The starting design is a nanobody set against a bacterial N-acetyltransferase, lying along a loop and the helix that follows it.

Target sequence: MNTTLHPIQEDDREPLISIFNHYIENSMAAYLEQPLPLAYFDVLMKLCEGYPAYVAKDEAGSVAGFGILRPFHPAPAFSATAEITYFLHPQATGAGIGKLLLERLVEEGRSRGLKTILASISSANEGSIRFHLKNGFTECGRFLRIGTKQGRSFDVVYCQRFL

Starting nanobody: EVQLVESGGGLVQAGGSLRLSCAASGSISDALLLGWYRQAPGKQRVVVASIYFEDKTDYSNSVKGRFTISRDNAKNTVYLQMNSLKPEDTAVYYCWLLRGLYGEYWGQGTQVTVSS

Backbone model:
């Protein structure tokens, strides 16, 4: 396996949004219920402007996943805190790509002066919770049954990693 | 909470035009995305047009050049001008708004029927 990490570029628009929409439509891993338009790529890039944002590509050059950091809150008091969002192509899971993306984002975040990264995770996504706990995060909060997707309630679990 | 109410749908002959309006109960100026989706009978709901920051717009290939999305922030209204309508454009059209990362709001939909 030969995975490479690249800053997100325009050519990644369609595959990135396709991966995001897969999880919106088919899982509890994303909170939204309806697929997003391709224009959301521009919104996402503006939101994470000045923050690390990467795609993982496989040997064929196909997008295998993406990960971004974004502001936790626009108020200056929170400027050293970011949230992480990452998703892997469904056929690319289990190959260590998530860890590669995470460690790149952590390294770049540290170099830019970030002190804390937060992950907001549905309680229905036990694999993601375990992944974060194995990779330097600790569970720092849990909001019980505050979310609903497709008629099913879930907790929102916050994990954090100090940089 | 934002409520969205569509209007302007109806029956029209192929080649004709319709203008859809979507009135929001609150401000639309800070929405991350505004858009129109449509759902043809037996098919999934798909996006046809979006408008976002700096009034940038995006269109599906099937409507590009024929449909124009616009907005009037003072009236909290989003529009879809539909020209050169085809029978394939027959669908329920839904207004959609994304406020923040998770705040999606939908209208109830308006029927557009294009006769051949």

Numbering is sequential along each chain and follows no antibody scheme. The binder's CDR1 (Leu32, Leu33) and CDR2 (Tyr52, Phe53) cover the target helix around Asp42 and Val43. Framework residues and part of CDR3 follow the loop from target Tyr31 to Pro37, while binder Leu101 and Tyr102 reach target Arg70. Every structure and binding effect described here is a computational prediction, not a measurement.

## Design 1: CDR2

The predicted effect of Tyr52Asp + Phe53Leu on binding is neutral. Binder Tyr52 hydrogen-bonds to target Asp42, whereas aspartate brings a like charge close, and Leu53 lets go of target Asp42 and Lys46. A new salt bridge from binder Lys56 to target Asp42 may compensate. Neither mutation is kept.

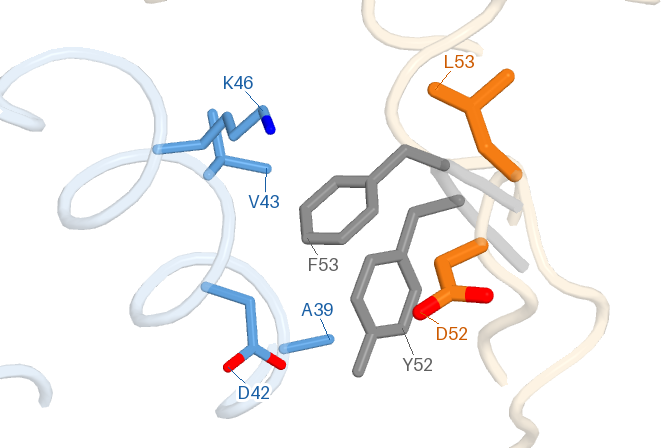
Tyr52Asp + Phe53Leu, with old side chains gray, new ones orange, and target Ala39, Asp42, Val43 and Lys46 blue. The close-ups each come from a single predicted structure, whose polar contacts are dashed; the text counts only contacts that most of the models share.

## Design 2: all three CDRs

Given Leu32Phe + Asp58Tyr + Leu98Phe + Leu101Glu, the nanobody is expected to bind worse. The new rings all add packing, but position 101 trades its packing against target Leu47 and Arg70 for a salt bridge to that arginine. Partly burying a carboxylate may cost more than the pairing returns. The starting design stays.

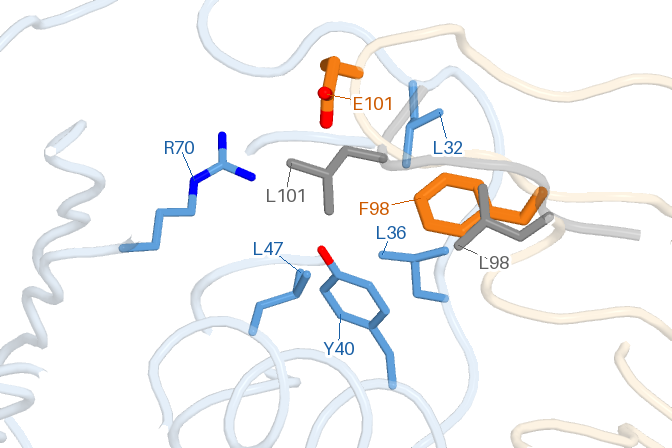
Leu98Phe + Leu101Glu with target Leu32, Leu36, Tyr40, Leu47 and Arg70.

## Design 3: the CDR3 tip

Here the model carries Leu101Phe + Tyr102Asp, which appears to enhance binding. Phe101 keeps the leucine's contacts, adds target Phe20, Leu44 and Thr85, and hydrogen-bonds through its backbone to target Tyr40. Asp102 gives up target Tyr31 and Arg70 for target Leu32. The ring seems to fill a largely hydrophobic pocket, though either mutation could contribute. This becomes the best design so far.

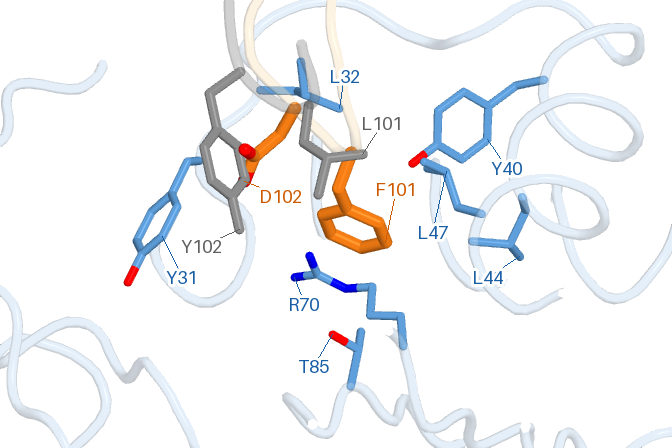
Leu101Phe + Tyr102Asp with target Tyr31, Leu32, Tyr40, Leu44, Leu47, Arg70 and Thr85.

## Design 4: CDR1 and CDR3

The variant Leu33Ile + Glu104Arg gives a large predicted affinity loss. Binder Leu33 nestles among target Pro37, Tyr40 and Val43, while isoleucine reaches only Ala39, perhaps because its beta branch fits poorly. Arg104 gains hydrogen bonds to the backbone of target Gln34 and Pro35, but binder Trp96 loses target Leu36. Both mutations are dropped.

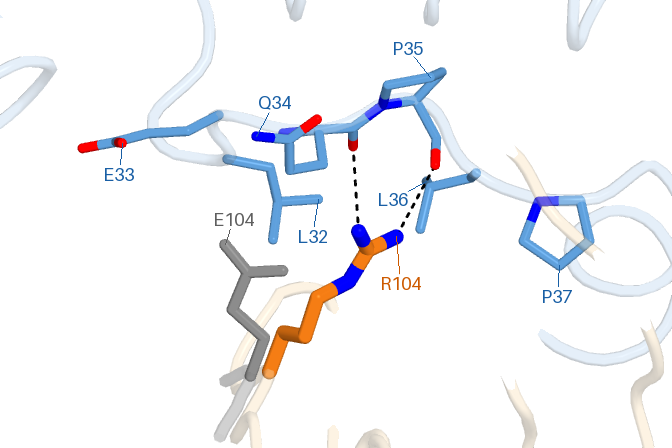
Glu104Arg beside the target loop from Leu32 to Pro37.

## Design 5: CDR2

The computed effect of Phe53Trp + Asp58Glu on binding is positive. Trp53 meets the same target residues as phenylalanine: Asp42, Val43 and Lys46. Asp58 only grazes target Leu38 and Ala39, but the longer glutamate rests against both and hydrogen-bonds to their backbone. An acid plausibly suits the free amides at the start of this helix. Both mutations carry forward.

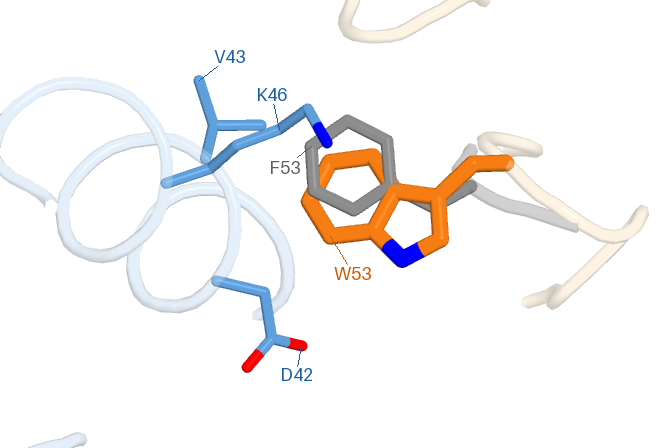
Phe53Trp with target Asp42, Val43 and Lys46.

## Design 6: CDR2 and CDR3

With Tyr52Leu + Arg99Phe + Gly103Asp + Glu104Asp, the nanobody is predicted to bind better. Leu52 still lies against target Ala39 and Asp42, without the tyrosine's hydrogen bond. Asp104 stays on target Leu32, and positions 99 and 103 make no lasting contact before or after. Binder Leu33 and Ser50 pick up target Pro37, while binder Glu58 loses part of its hold. The contacts offer no clear explanation, but this is now the best design so far.

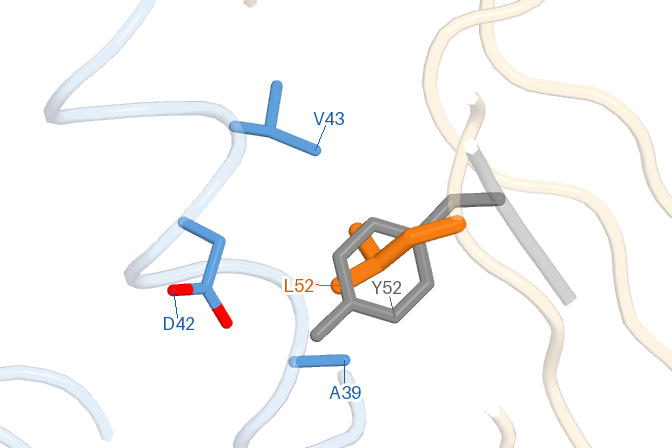
Tyr52Leu with target Ala39, Asp42 and Val43.

## Design 7: two amides

Modeling Trp53Asn + Phe101Gln suggests severely impaired binding. Asn53 falls away from the target helix. Gln101 stays in the pocket and hydrogen-bonds to target Arg70 and Thr85, but loses Phe20. Those polar bonds apparently cannot repay the loss of two aromatic surfaces, and the pair is dropped.

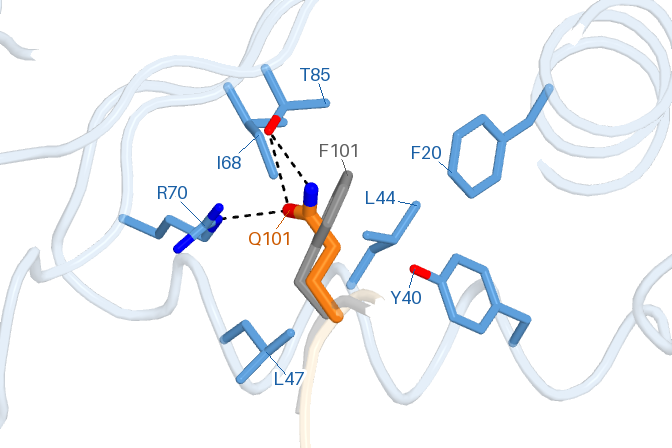
Phe101Gln with target Phe20, Tyr40, Leu44, Leu47, Arg70 and Thr85.

## Design 8: smaller CDR3 side chains

Phe101Ala + Asp104Gly brings a steep fall in predicted affinity. Ala101 retains the backbone hydrogen bond to target Tyr40 but none of the ring's packing, and Gly104 loses target Leu32. The emptied pocket is probably the greater cost. Neither mutation is kept.

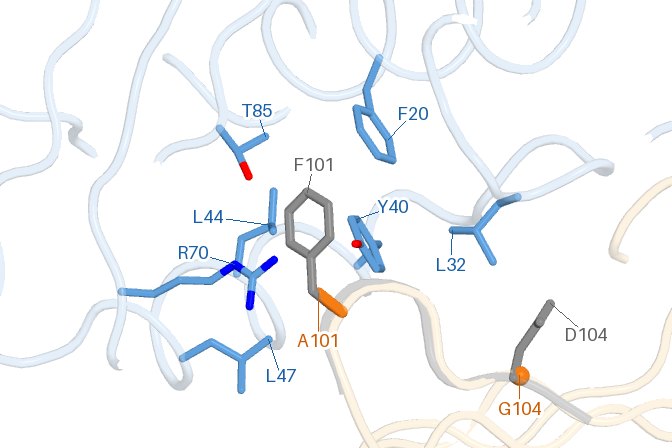
Phe101Ala + Asp104Gly with target Phe20, Leu32, Tyr40, Leu44, Leu47 and Arg70.

## Design 9: positions 50 and 102

The effect of Ser50Ala + Asp102Asn on binding is predicted to be neutral. Position 50 still touches target Pro37, and position 102 target Leu32, suggesting that neither the hydroxyl nor the charge is essential. The best design so far is unchanged.

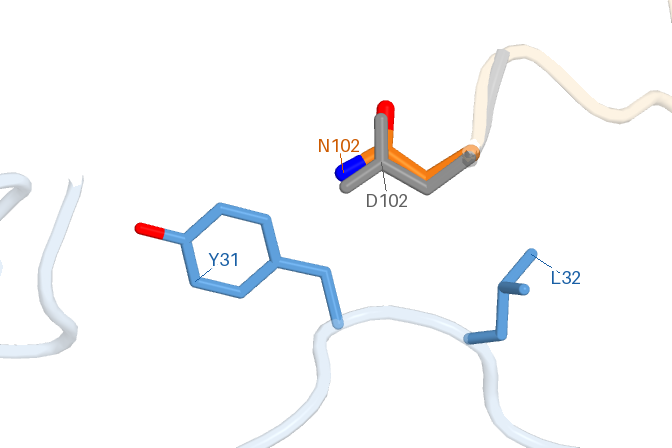
Asp102Asn with target Tyr31 and Leu32.

## Design 10: positions 58 and 100

If the binder is given Glu58Phe + Gly100Met, it is expected to bind far worse. Phe58 touches target Ala39 but cannot make the glutamate's hydrogen bond to its backbone. Met100 only brushes target Leu47, as glycine does, and may restrict the CDR3 turn. Both are discarded.

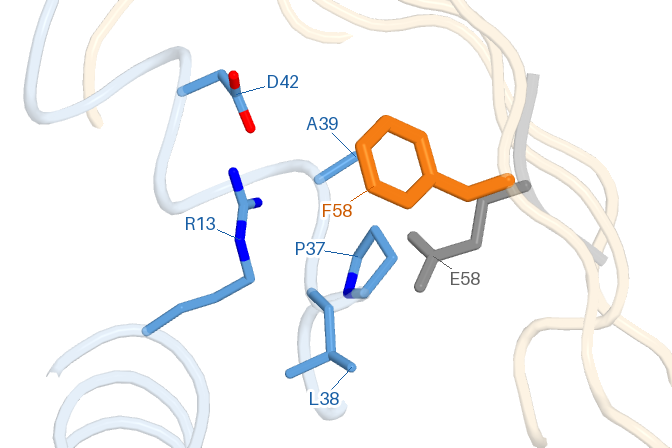
Glu58Phe with target Arg13, Pro37, Leu38, Ala39 and Asp42.

## Design 11: positions 53 and 100

This model carries Trp53Asp + Gly100Leu, which appears to impair binding greatly. Asp53 loses the tryptophan's contacts with the helix, and Leu100 gains nothing. CDR1 also sheds contacts with target Val43, Lys46 and Leu47, so bulk in place of glycine may disturb the neighboring loop. The pair is dropped.

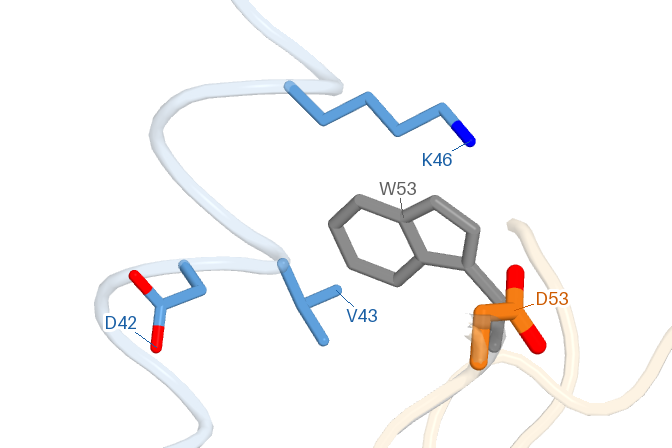
Trp53Asp with target Asp42, Val43 and Lys46.

## Design 12: larger side chains

For Ser50Leu + Phe101Trp, the prediction is an affinity loss. Trp101 adds packing against target Tyr40 and Ile68, and Leu50 stays on target Pro37. However, binder Leu33 loses target Pro37 and Tyr40, and binder Leu52 loses target Ala39. Either larger side chain could be displacing its neighbors, and neither is kept.

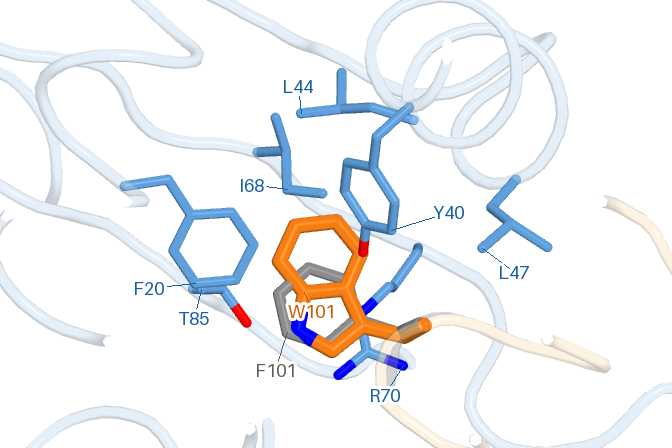
Phe101Trp with target Phe20, Tyr40, Leu44, Leu47, Ile68 and Arg70.

## Design 13: two reversions

The computed effect of Leu52Tyr + Phe101Leu on binding is strongly negative. Tyr52 recovers its hydrogen bond to target Asp42, but Leu101 no longer reaches target Phe20, Leu44 or Thr85. This suggests that hydrophobicity alone does not satisfy the pocket. Both reversions are discarded.

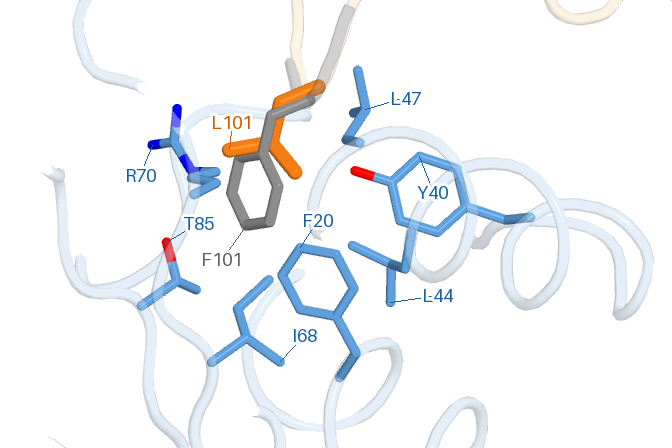
Phe101Leu with target Phe20, Leu44, Leu47, Arg70 and Thr85.

## Design 14: CDR2 and CDR3

Given Trp53His + Glu58Leu + Trp96Arg + Asp102Glu, the nanobody is predicted to bind far worse. Arg96 and Glu102 gain hydrogen bonds to the target loop's backbone. In exchange, Arg96 loses target Leu36, His53 leaves the helix, and Leu58 cannot hydrogen-bond to target Ala39. Binder Tyr37 also loses its bond to target Pro35. These losses probably add up, and nothing carries forward.

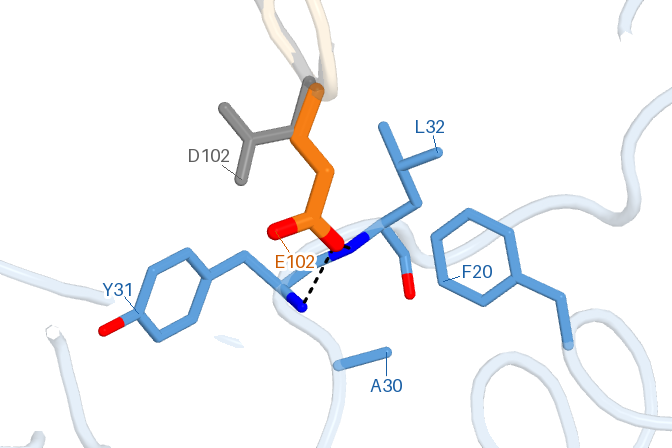
Asp102Glu with target Phe20, Ala30, Tyr31 and Leu32.

## Design 15: CDR1 and CDR2

As modeled, Leu32Lys + Leu33Phe + Ser50Leu + Leu52Asn sharply weakens binding. Lys32 loses target Lys46 and Leu47, Phe33 loses target Pro37, and Asn52 releases target Ala39 and Asp42. Leu50 keeps its contact with the proline. Polar side chains at 32 and 52 may be poor cover for this helix face. All four mutations are dropped.

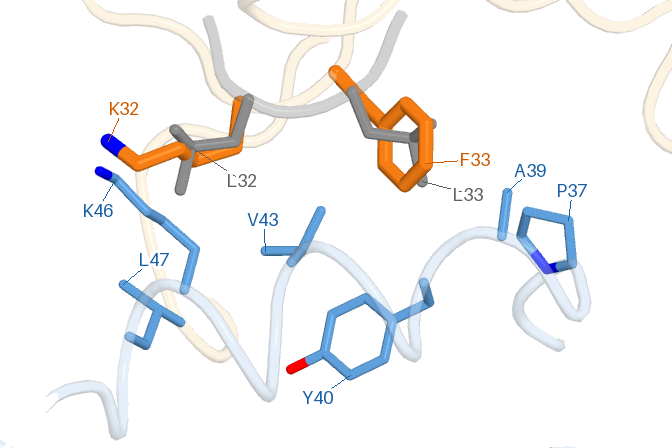
Leu32Lys + Leu33Phe with target Pro37, Ala39, Tyr40, Val43, Lys46 and Leu47.

## Design 16: positions 53 and 102

The variant Trp53His + Asp102Tyr leaves predicted affinity about level. His53 again loses the helix, but Tyr102 extends from target Leu32 onto Phe20, Ala30 and Tyr31, and binder Glu54 forms a salt bridge with target Lys46. Gains and losses may cancel, and neither mutation is kept.

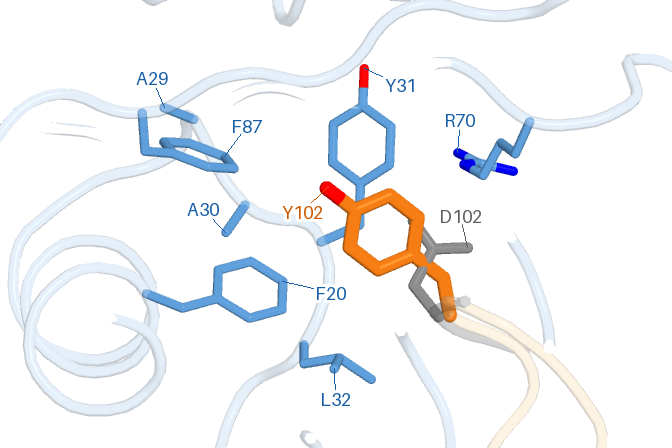
Asp102Tyr with target Phe20, Ala30, Tyr31, Leu32 and Arg70.

## The final design

The overall best is design 6, which differs from the start by Tyr52Leu + Phe53Trp + Asp58Glu + Arg99Phe + Leu101Phe + Tyr102Asp + Gly103Asp + Glu104Asp. It is predicted to bind far better than the starting nanobody, with a confidently modeled interface.

Final sequence: EVQLVESGGGLVQAGGSLRLSCAASGSISDALLLGWYRQAPGKQRVVVASILWEDKTEYSNSVKGRFTISRDNAKNTVYLQMNSLKPEDTAVYYCWLLFGFDDDYWGQGTQVTVSS

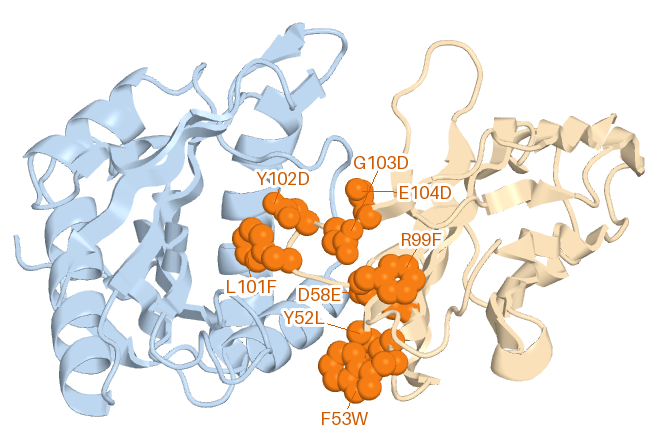
The final complex, with the target pale blue, the binder pale orange, and side chains that differ from the start as orange spheres.

## What this target wants

No mutation is tested alone, so preferences at single positions are inferences. The predictions most consistently favor phenylalanine at binder position 101, in the pocket formed by target Phe20, Leu44, Leu47, Arg70 and Thr85. Every design that replaces it, whether with alanine, leucine, glutamine or tryptophan, fares worse.

Along the target helix, they favor leucines at binder positions 32 and 33, and a glutamate at 58 that can reach the backbone of the first turn. Leu52 and Trp53 of the binder suit this face too, although some designs lose contact at those positions without a net penalty. Binder position 102 tolerates several side chains, and 50 seems best kept small.

The predictions argue against bulk in place of binder Gly100, and against trading hydrophobic packing for extra hydrogen bonds or salt bridges.